# A nanobody against the basic face of a bacterial RNA-binding protein

The target, an RNA-binding protein from Gammaproteobacteria, presents a site rich in arginine and other polar residues. Such groups are well solvated, so a binder must replace the water it displaces with suitably placed partners. All binding effects here, like the structures behind them, came from prediction and should be read as plausible estimates, not measurements.

Target, possibly one domain of the protein: MNVVIGNLPDDAKEEEIREILAEHGVPVTGIRLTNEGDATRQTAVVSLDTDHAGAEALAGMLHNRFWRGHRLRAQAMMMFTGEDKPGSD

Starting nanobody, numbered sequentially like the target: EVQLLESGGGLVQPGGSLRLSCAASGRISSIDSLAWFRQAPGKERELVSEIDRSGTTNYADSVKGRFTISRDNSKNTLYLQMNSLKPEDTAVYYCNADLLRNRRYSDYWGQGTLVTVSS

Predicted starting complex, target first:
């Protein structure tokens, strides 16, 4: 399961992100930080050893959290859900 | 880029009301979510309310039933109606826009407007 975290500061480090994730007790198996051409924000793709409910709970705890000057945007990511089909809200 | 300008803050007595406004300009068509955050002295900045592109709203528990977020798309303006104000609502209130472009979010902030609730 993955959680995607947007609006991270451009200087955020993997270890800082691990610290905020550790507060919630979900086993993290990997973190990948990415930048687009705008150097002021990063996105983290967090790999988790948990089920869908655990990923959604973590995302809910992070989403809209103010952290280091930014409004975090977190959501659980599924490889396949059916929820992304045309006609879904 | 989006520019946000808050107004409507001030001093008000407990039980009173204020209406905050936030005028948005720039790349407003990319806005995915608009929000009000607040920061009280010595505390972390926290979400007060948000309204997304579909018009769905969300409120912090501490303000539910007292605050109402709304927007006027013809004026590109976000509002926060604050009723039954309490001393614990004293804070700098920030307008926030979160843009979604190419599957990436970018947040933008106003400079803030001070609300003081005191007798």
């Amino acid at each position: 399961m993955n959680v995607v975290i947007g609006n991270l500061p451009d200087d955020a480090k993997e270890e800082e992100i691990r610290e905020i994730l550790a507060e919630h007790g979900v086993p993290v198996t990997g973190i990948r930080l990415t930048n687009e051409g705008d150097a002021t924000r990063q996105t983290a793709v967090v790999s988790l050893d948990t089920d869908h409910a655990g990923a959604e709970a973590l995302a809910g705890m992070l989403h809209n959290r103010f952290w280091r000057g930014h409004r975090l945007r977190a959501q659980a990511m599924m490889m396949f859900t059916g929820e992304d089909k045309p006609g879904s809200d | 880029e989006v520019q946000l300008l808050e107004s409507g803050g001030g001093l008000v007595q407990p039980g009173g009301s204020l209406r905050l406004s936030c005028a948005a300009s720039g790349r407003i068509s990319s806005i995915d979510s608009l929000a009000w955050f607040r920061q009280a002295p010595g505390k972390e900045r926290e979400l007060v309310s948000e309204i997304d592109r579909s018009g769905t709203t969300n409120y912090a528990d501490s303000v539910k039933g007292r605050f109402t977020i709304s927007r006027d798309n013809s004026k590109n303006t976000l509002y926060l109606q604050m009723n039954s104000l309490k001393p614990e609502d004293t804070a700098v209130y920030y307008c926030n826009a979160d843009l979604l472009r190419n599957r990436r979010y970018s947040d933008y902030w106003g400079q803030g407007t001070l609300v003081t609730v005191s007798s």

At the start, the binder's Asp32, Glu50 and Asp98 formed salt bridges with target Arg73, Glu50 also with Arg71, and Asp107 with Arg41. Framework residues Phe37, Arg45, Leu47 and Trp109 rested against target Asn64, Phe66 and Arg71. Each candidate was built on the best design so far and compared with it.

## CDR3 and its neighbors

The first candidate changed binder arginine 104 to tyrosine. The arginine had lain against Glu36 in a target loop. Predicted affinity was higher, and the substitution was kept. The ring covered both Glu36 and Gly37, suggesting that this spot favored a broad, uncharged surface over an opposite charge.

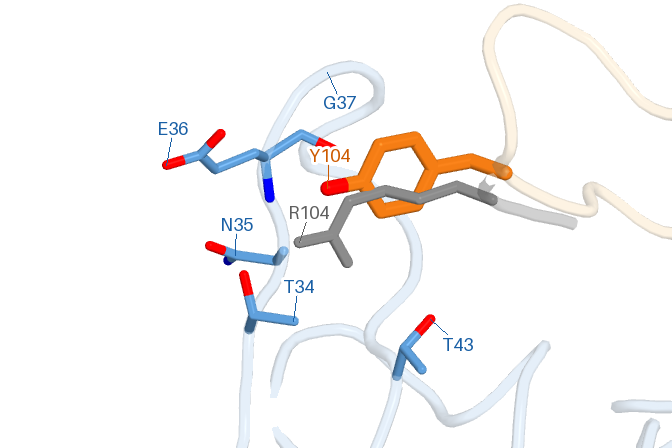
Arginine 104 to tyrosine near target Glu36 and Gly37, with the old side chain gray, the new one orange and the target blue. Dashes in these pictures mark polar contacts in a single prediction; a bond that most other predictions lack is treated as absent in the text.

Next, tyrosine 105 to histidine was paired with aspartate 107 to asparagine. Tyr105 had leaned on target Arg73, while Asp107 held Arg41 by a salt bridge and hydrogen-bonded to Asn7, His70 and the Arg71 backbone. The pair gave far lower predicted affinity. His105 still met Arg73, but Asn107 lacked the salt bridge and most of those hydrogen bonds. Lost charge was a plausible cause, though the substitutions could not be separated.

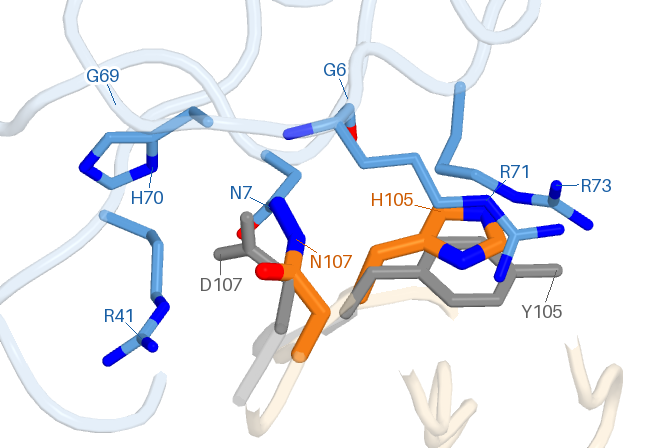
Tyrosine 105 to histidine and aspartate 107 to asparagine, near target Asn7, Arg41, His70 and Arg73.

Serine 106 to proline replaced a residue that hydrogen-bonded to target Asp38 and, through its backbone, to Asn7. Predicted affinity was much lower, and no reliable binding mode emerged. Proline lacks both a hydroxyl and an amide hydrogen, and may also have distorted the loop.

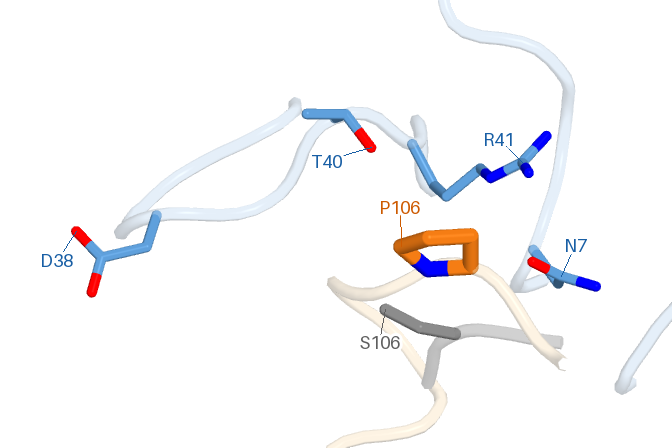
Serine 106 to proline near target Asn7, Asp38 and Arg41.

Serine 33 to valine, in CDR1, came with aspartate 107 to histidine. Ser33 had hydrogen-bonded to target Arg71, and Asp107 had linked Asn7, Arg41 and His70. Predicted affinity fell far lower, with the complex left uncertain. Removing polar partners from the target's arginines probably hurt, but either substitution could have been responsible.

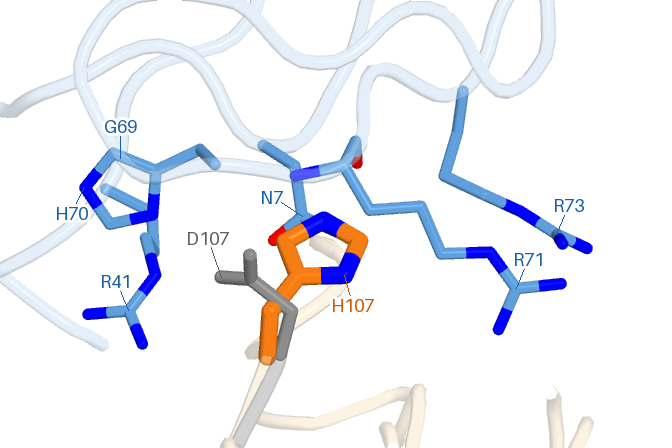
Aspartate 107 to histidine, overlaid on the earlier pose, near target Asn7, Arg41 and His70.

Tyrosine 104 to methionine exchanged the ring over target Glu36 and Gly37 for a flexible chain. Predicted affinity was essentially unchanged, and tyrosine stayed. Methionine touched only Glu36, so a sizeable uncharged side chain apparently sufficed without a ring or the Gly37 contact.

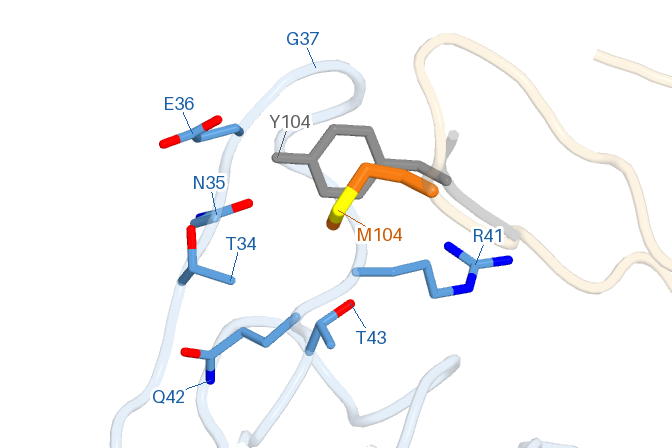
Tyrosine 104 to methionine beside target Glu36 and Gly37.

Another candidate combined tyrosine 104 to valine with serine 106 to valine, replacing the ring on target Glu36 and Gly37 and the partner of Asn7 and Asp38. The result was far lower predicted affinity. Val104 met Asp38 instead, and Val106 rested on Arg41 without serine's hydrogen bonds. Short, branched side chains may have suited neither position, though their separate effects were unknown.

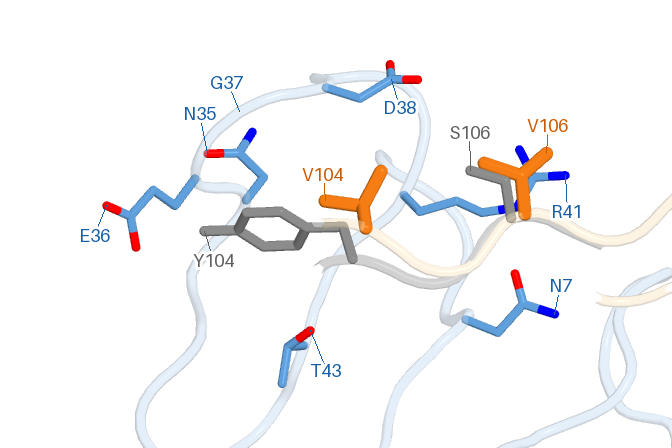
Tyrosine 104 to valine and serine 106 to valine, near target Asn7, Glu36, Asp38 and Arg41.

## The contacts around Asn7 and the arginines

Aspartate 107 to glutamate lengthened the acid lying among target Asn7, Arg41 and His70. Predicted affinity was much lower. Glutamate kept the salt bridge, but its backbone no longer bonded to Asn7 or Arg41. Binder Asp98 and Ser106 also lost their bonds to Asn7, and Asp32 its salt bridge with Arg73. The extra methylene probably displaced the loop, so charge alone was not enough.

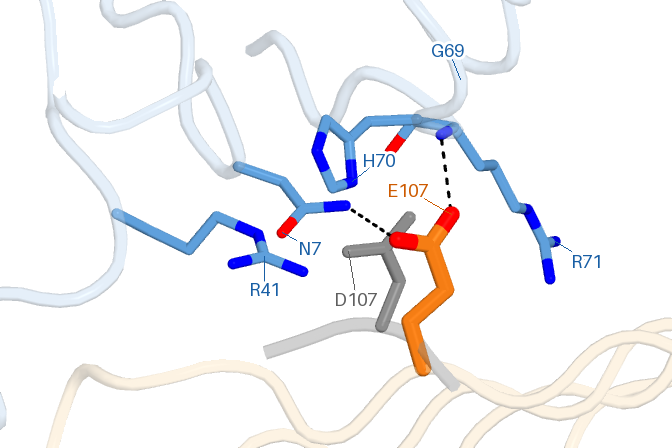
Aspartate 107 to glutamate among target Asn7, Arg41, His70 and Arg71.

Tyrosine 105 to threonine shortened the side chain resting on target Arg73. This candidate had far lower predicted affinity. Threonine still touched Arg73, but binder Asp98 and the backbones of Ser106 and Asp107 lost their bonds to Asn7, although the Asp107 side chain gained one. The large ring may have braced the loop as well as covering the arginine.

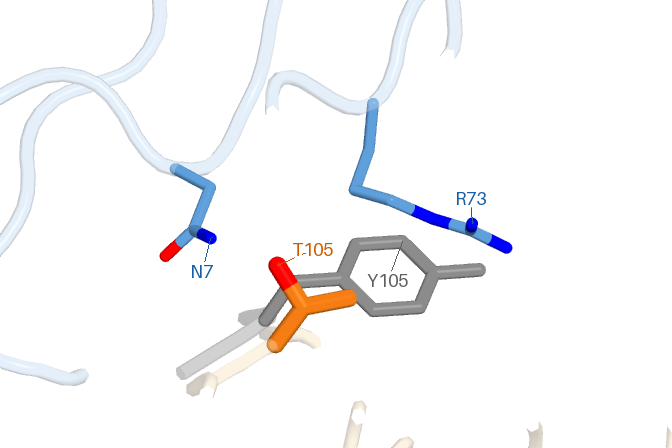
Tyrosine 105 to threonine near target Asn7 and Arg73.

Serine 33 to threonine was tried with arginine 103 to serine. Ser33 had bonded to target Arg71, whereas Arg103 had no persistent contact. Predicted affinity came out lower. Thr33 only grazed Arg71 and Arg73, Ser103 made no lasting contact, and binder Asn96 gained packing on Arg71. These contacts did not establish which substitution was costly.

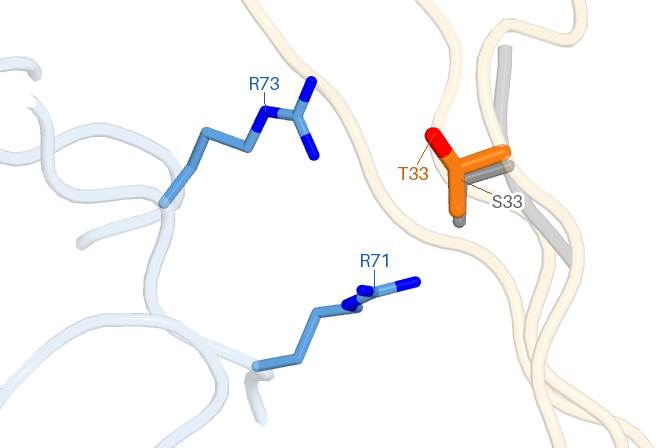
Serine 33 to threonine near target Arg71 and Arg73.

Aspartate 98 to glutamate accompanied arginine 103 to aspartate, both in CDR3. Asp98 had joined target Asn7 and Arg73, while Arg103 lacked a steady partner. Predicted affinity was far lower, and the nanobody could not be placed with confidence. A longer acid might have fitted poorly, or the charge reversal might have altered the loop.

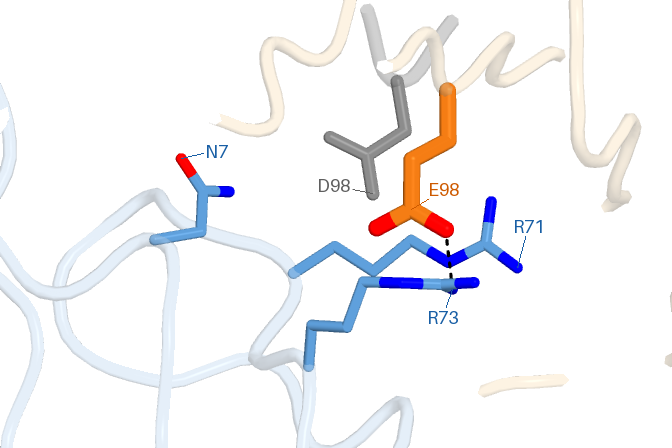
Aspartate 98 to glutamate near target Asn7, Arg71 and Arg73.

Arginine 103 to proline and tyrosine 105 to lysine replaced a residue with no regular contact and the ring against target Arg73. Together they gave much lower predicted affinity and no dependable pose. Lysine could have repelled Arg73, and proline could have bent the loop unfavorably.

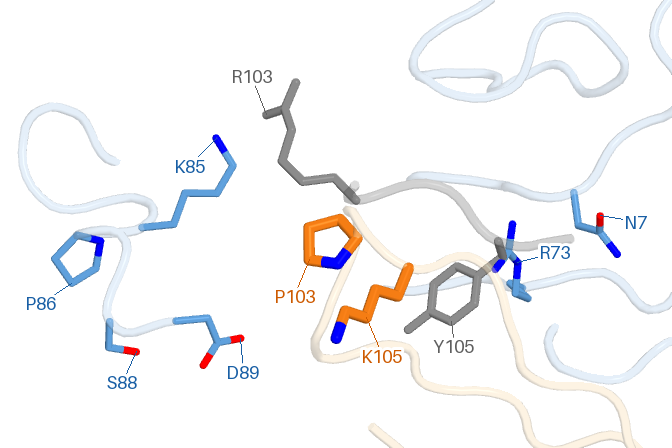
Arginine 103 to proline and tyrosine 105 to lysine, with target Asn7, Arg73 and C-terminal residues including Lys85 and Asp89.

Serine 106 to histidine enlarged the residue bonded to target Asn7 and Asp38. Predicted affinity was far lower. Histidine still bonded to Asp38 and packed against it and Arg41, but the backbone bond to Asn7 disappeared, as did binder Asp32's salt bridge with Arg73. The added bulk seemed to shift the loop at the expense of existing bonds.

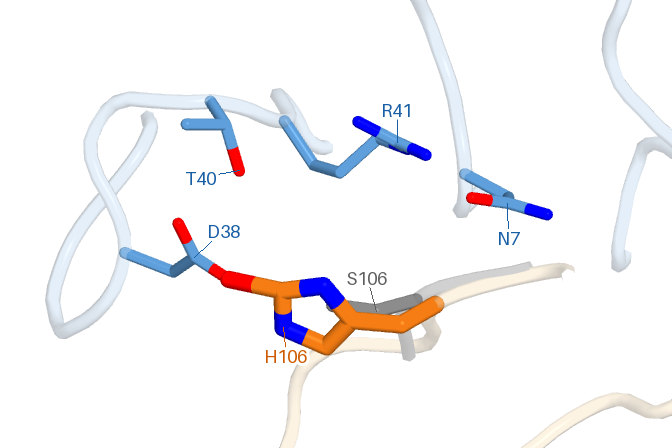
Serine 106 to histidine near target Asn7, Asp38 and Arg41.

## Positions across the three CDRs

Serine 33 to threonine was then combined with tyrosine 104 to phenylalanine. The serine had bonded to target Arg71, and the tyrosine had covered Glu36 and Gly37. Predicted affinity was higher, and both substitutions were carried forward. Phe104 kept the same packing, so the tyrosine hydroxyl appeared dispensable, while Thr33 only brushed Arg71 and Arg73. The contacts did not explain the gain, and neither substitution was tested alone.

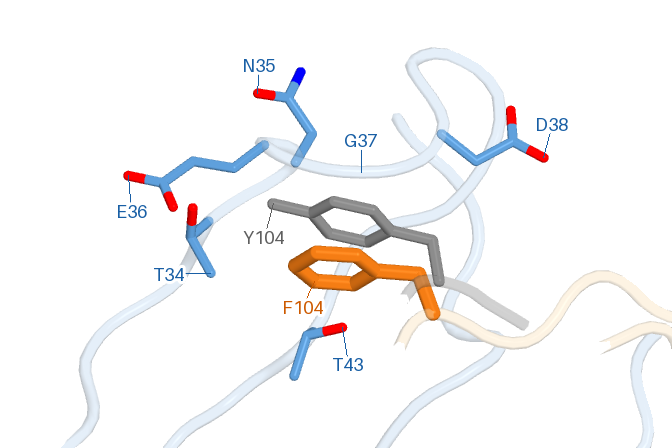
Tyrosine 104 to phenylalanine beside target Glu36 and Gly37.

On this background came tyrosine 105 to glutamate and aspartate 107 to isoleucine. Tyr105 now both packed against and hydrogen-bonded to target Arg73, and Asp107 still tied together Asn7, Arg41, His70 and Arg71. Predicted affinity dropped far lower, with no trustworthy pose. An acid near Arg73 apparently could not offset losing both the ring and the aspartate.

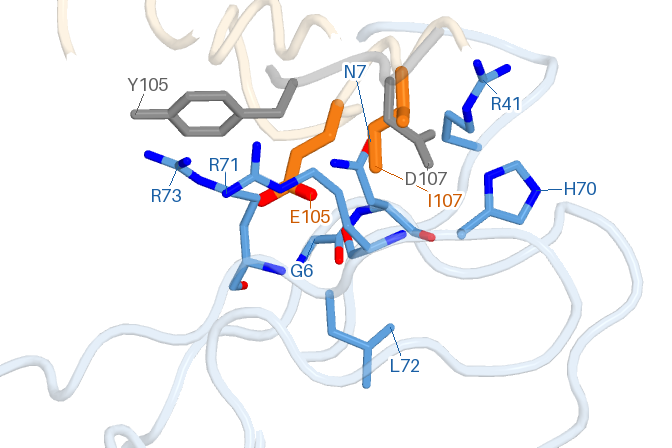
Tyrosine 105 to glutamate and aspartate 107 to isoleucine, overlaid on the earlier pose, near target Asn7, Arg41 and Arg73.

Asparagine 58 to histidine, in CDR2, was paired with phenylalanine 104 to serine. Asn58 had skimmed target Asn64, and Phe104 had covered Glu36 and Gly37. Much lower predicted affinity followed. His58 made no stable contact, and Ser104 hardly reached Glu36. Lost packing at 104 was the likelier cause, although it was not isolated.

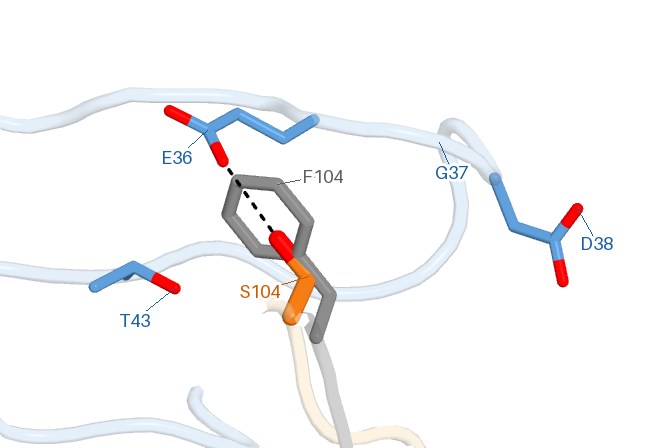
Phenylalanine 104 to serine near target Glu36 and Gly37.

Asparagine 96 to tyrosine went with aspartate 107 to leucine. Asn96 had lain against and bonded to target Arg71, and Asp107 had paired with Arg41, Asn7 and His70. Predicted affinity was far lower, and the binding mode was unresolved. Leucine could not supply the carboxylate's bonds, and tyrosine may have crowded Arg71.

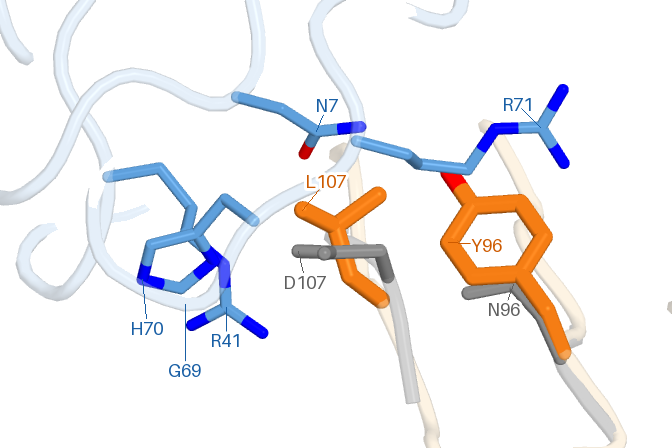
Asparagine 96 to tyrosine and aspartate 107 to leucine, overlaid on the earlier pose, near target Asn7, Arg41, His70 and Arg71.

Aspartate 98 to serine was combined with tyrosine 108 to tryptophan. Asp98 had bonded to target Asn7, packed on Arg71 and formed a salt bridge with Arg73, while Tyr108 only grazed Arg41. The combination had far lower predicted affinity. Ser98 scarcely reached Arg71 or Arg73, Trp108 found no steady partner, and the backbone bonds from Ser106 and Asp107 to Asn7 vanished. Losing the acid probably loosened this network, though tryptophan may have contributed.

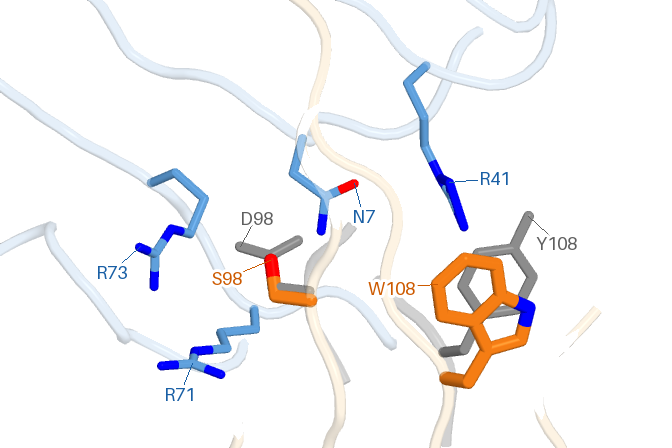
Aspartate 98 to serine and tyrosine 108 to tryptophan, near target Asn7, Arg41, Arg71 and Arg73.

## The interface as a whole

The best design overall carried serine 33 to threonine and arginine 104 to phenylalanine, reached by way of tyrosine. Its predicted affinity was far higher than the starting nanobody's, and its interface was modelled with confidence.

Final sequence: EVQLLESGGGLVQPGGSLRLSCAASGRISSIDTLAWFRQAPGKERELVSEIDRSGTTNYADSVKGRFTISRDNSKNTLYLQMNSLKPEDTAVYYCNADLLRNRFYSDYWGQGTLVTVSS

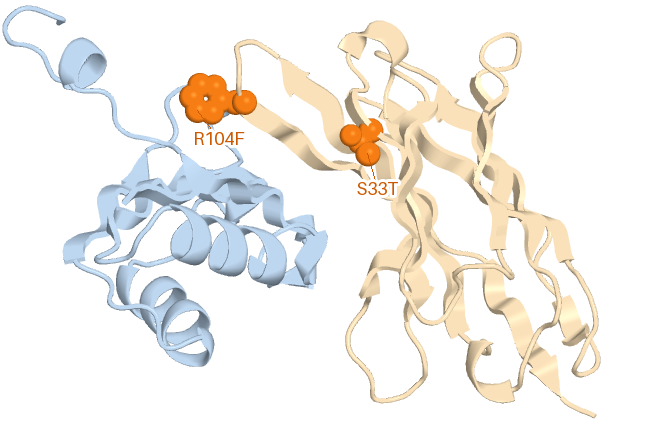
The final complex, with the target pale blue, the binder pale orange and side chains that differ from the start as orange spheres.

The predictions favored precisely placed acids against the target's arginines: binder Asp107 at Arg41 and Asp98 at Arg73. Those aspartates and a small Ser106 also held target Asn7, whose bonds were repeatedly lost in poorer candidates. Position 105 favored tyrosine against Arg73, and position 104 a large uncharged side chain against Glu36. Binder Asp32, Glu50 and the framework contacts with target Asn64, Phe66 and Arg71 persisted in the final design but were never varied.

The predictions argued against lengthening Asp107, placing proline or a bulky residue at 106, and shrinking Tyr105. Removing either CDR3 aspartate's charge or shortening residue 104 also looked unfavorable, though that evidence came only from paired substitutions.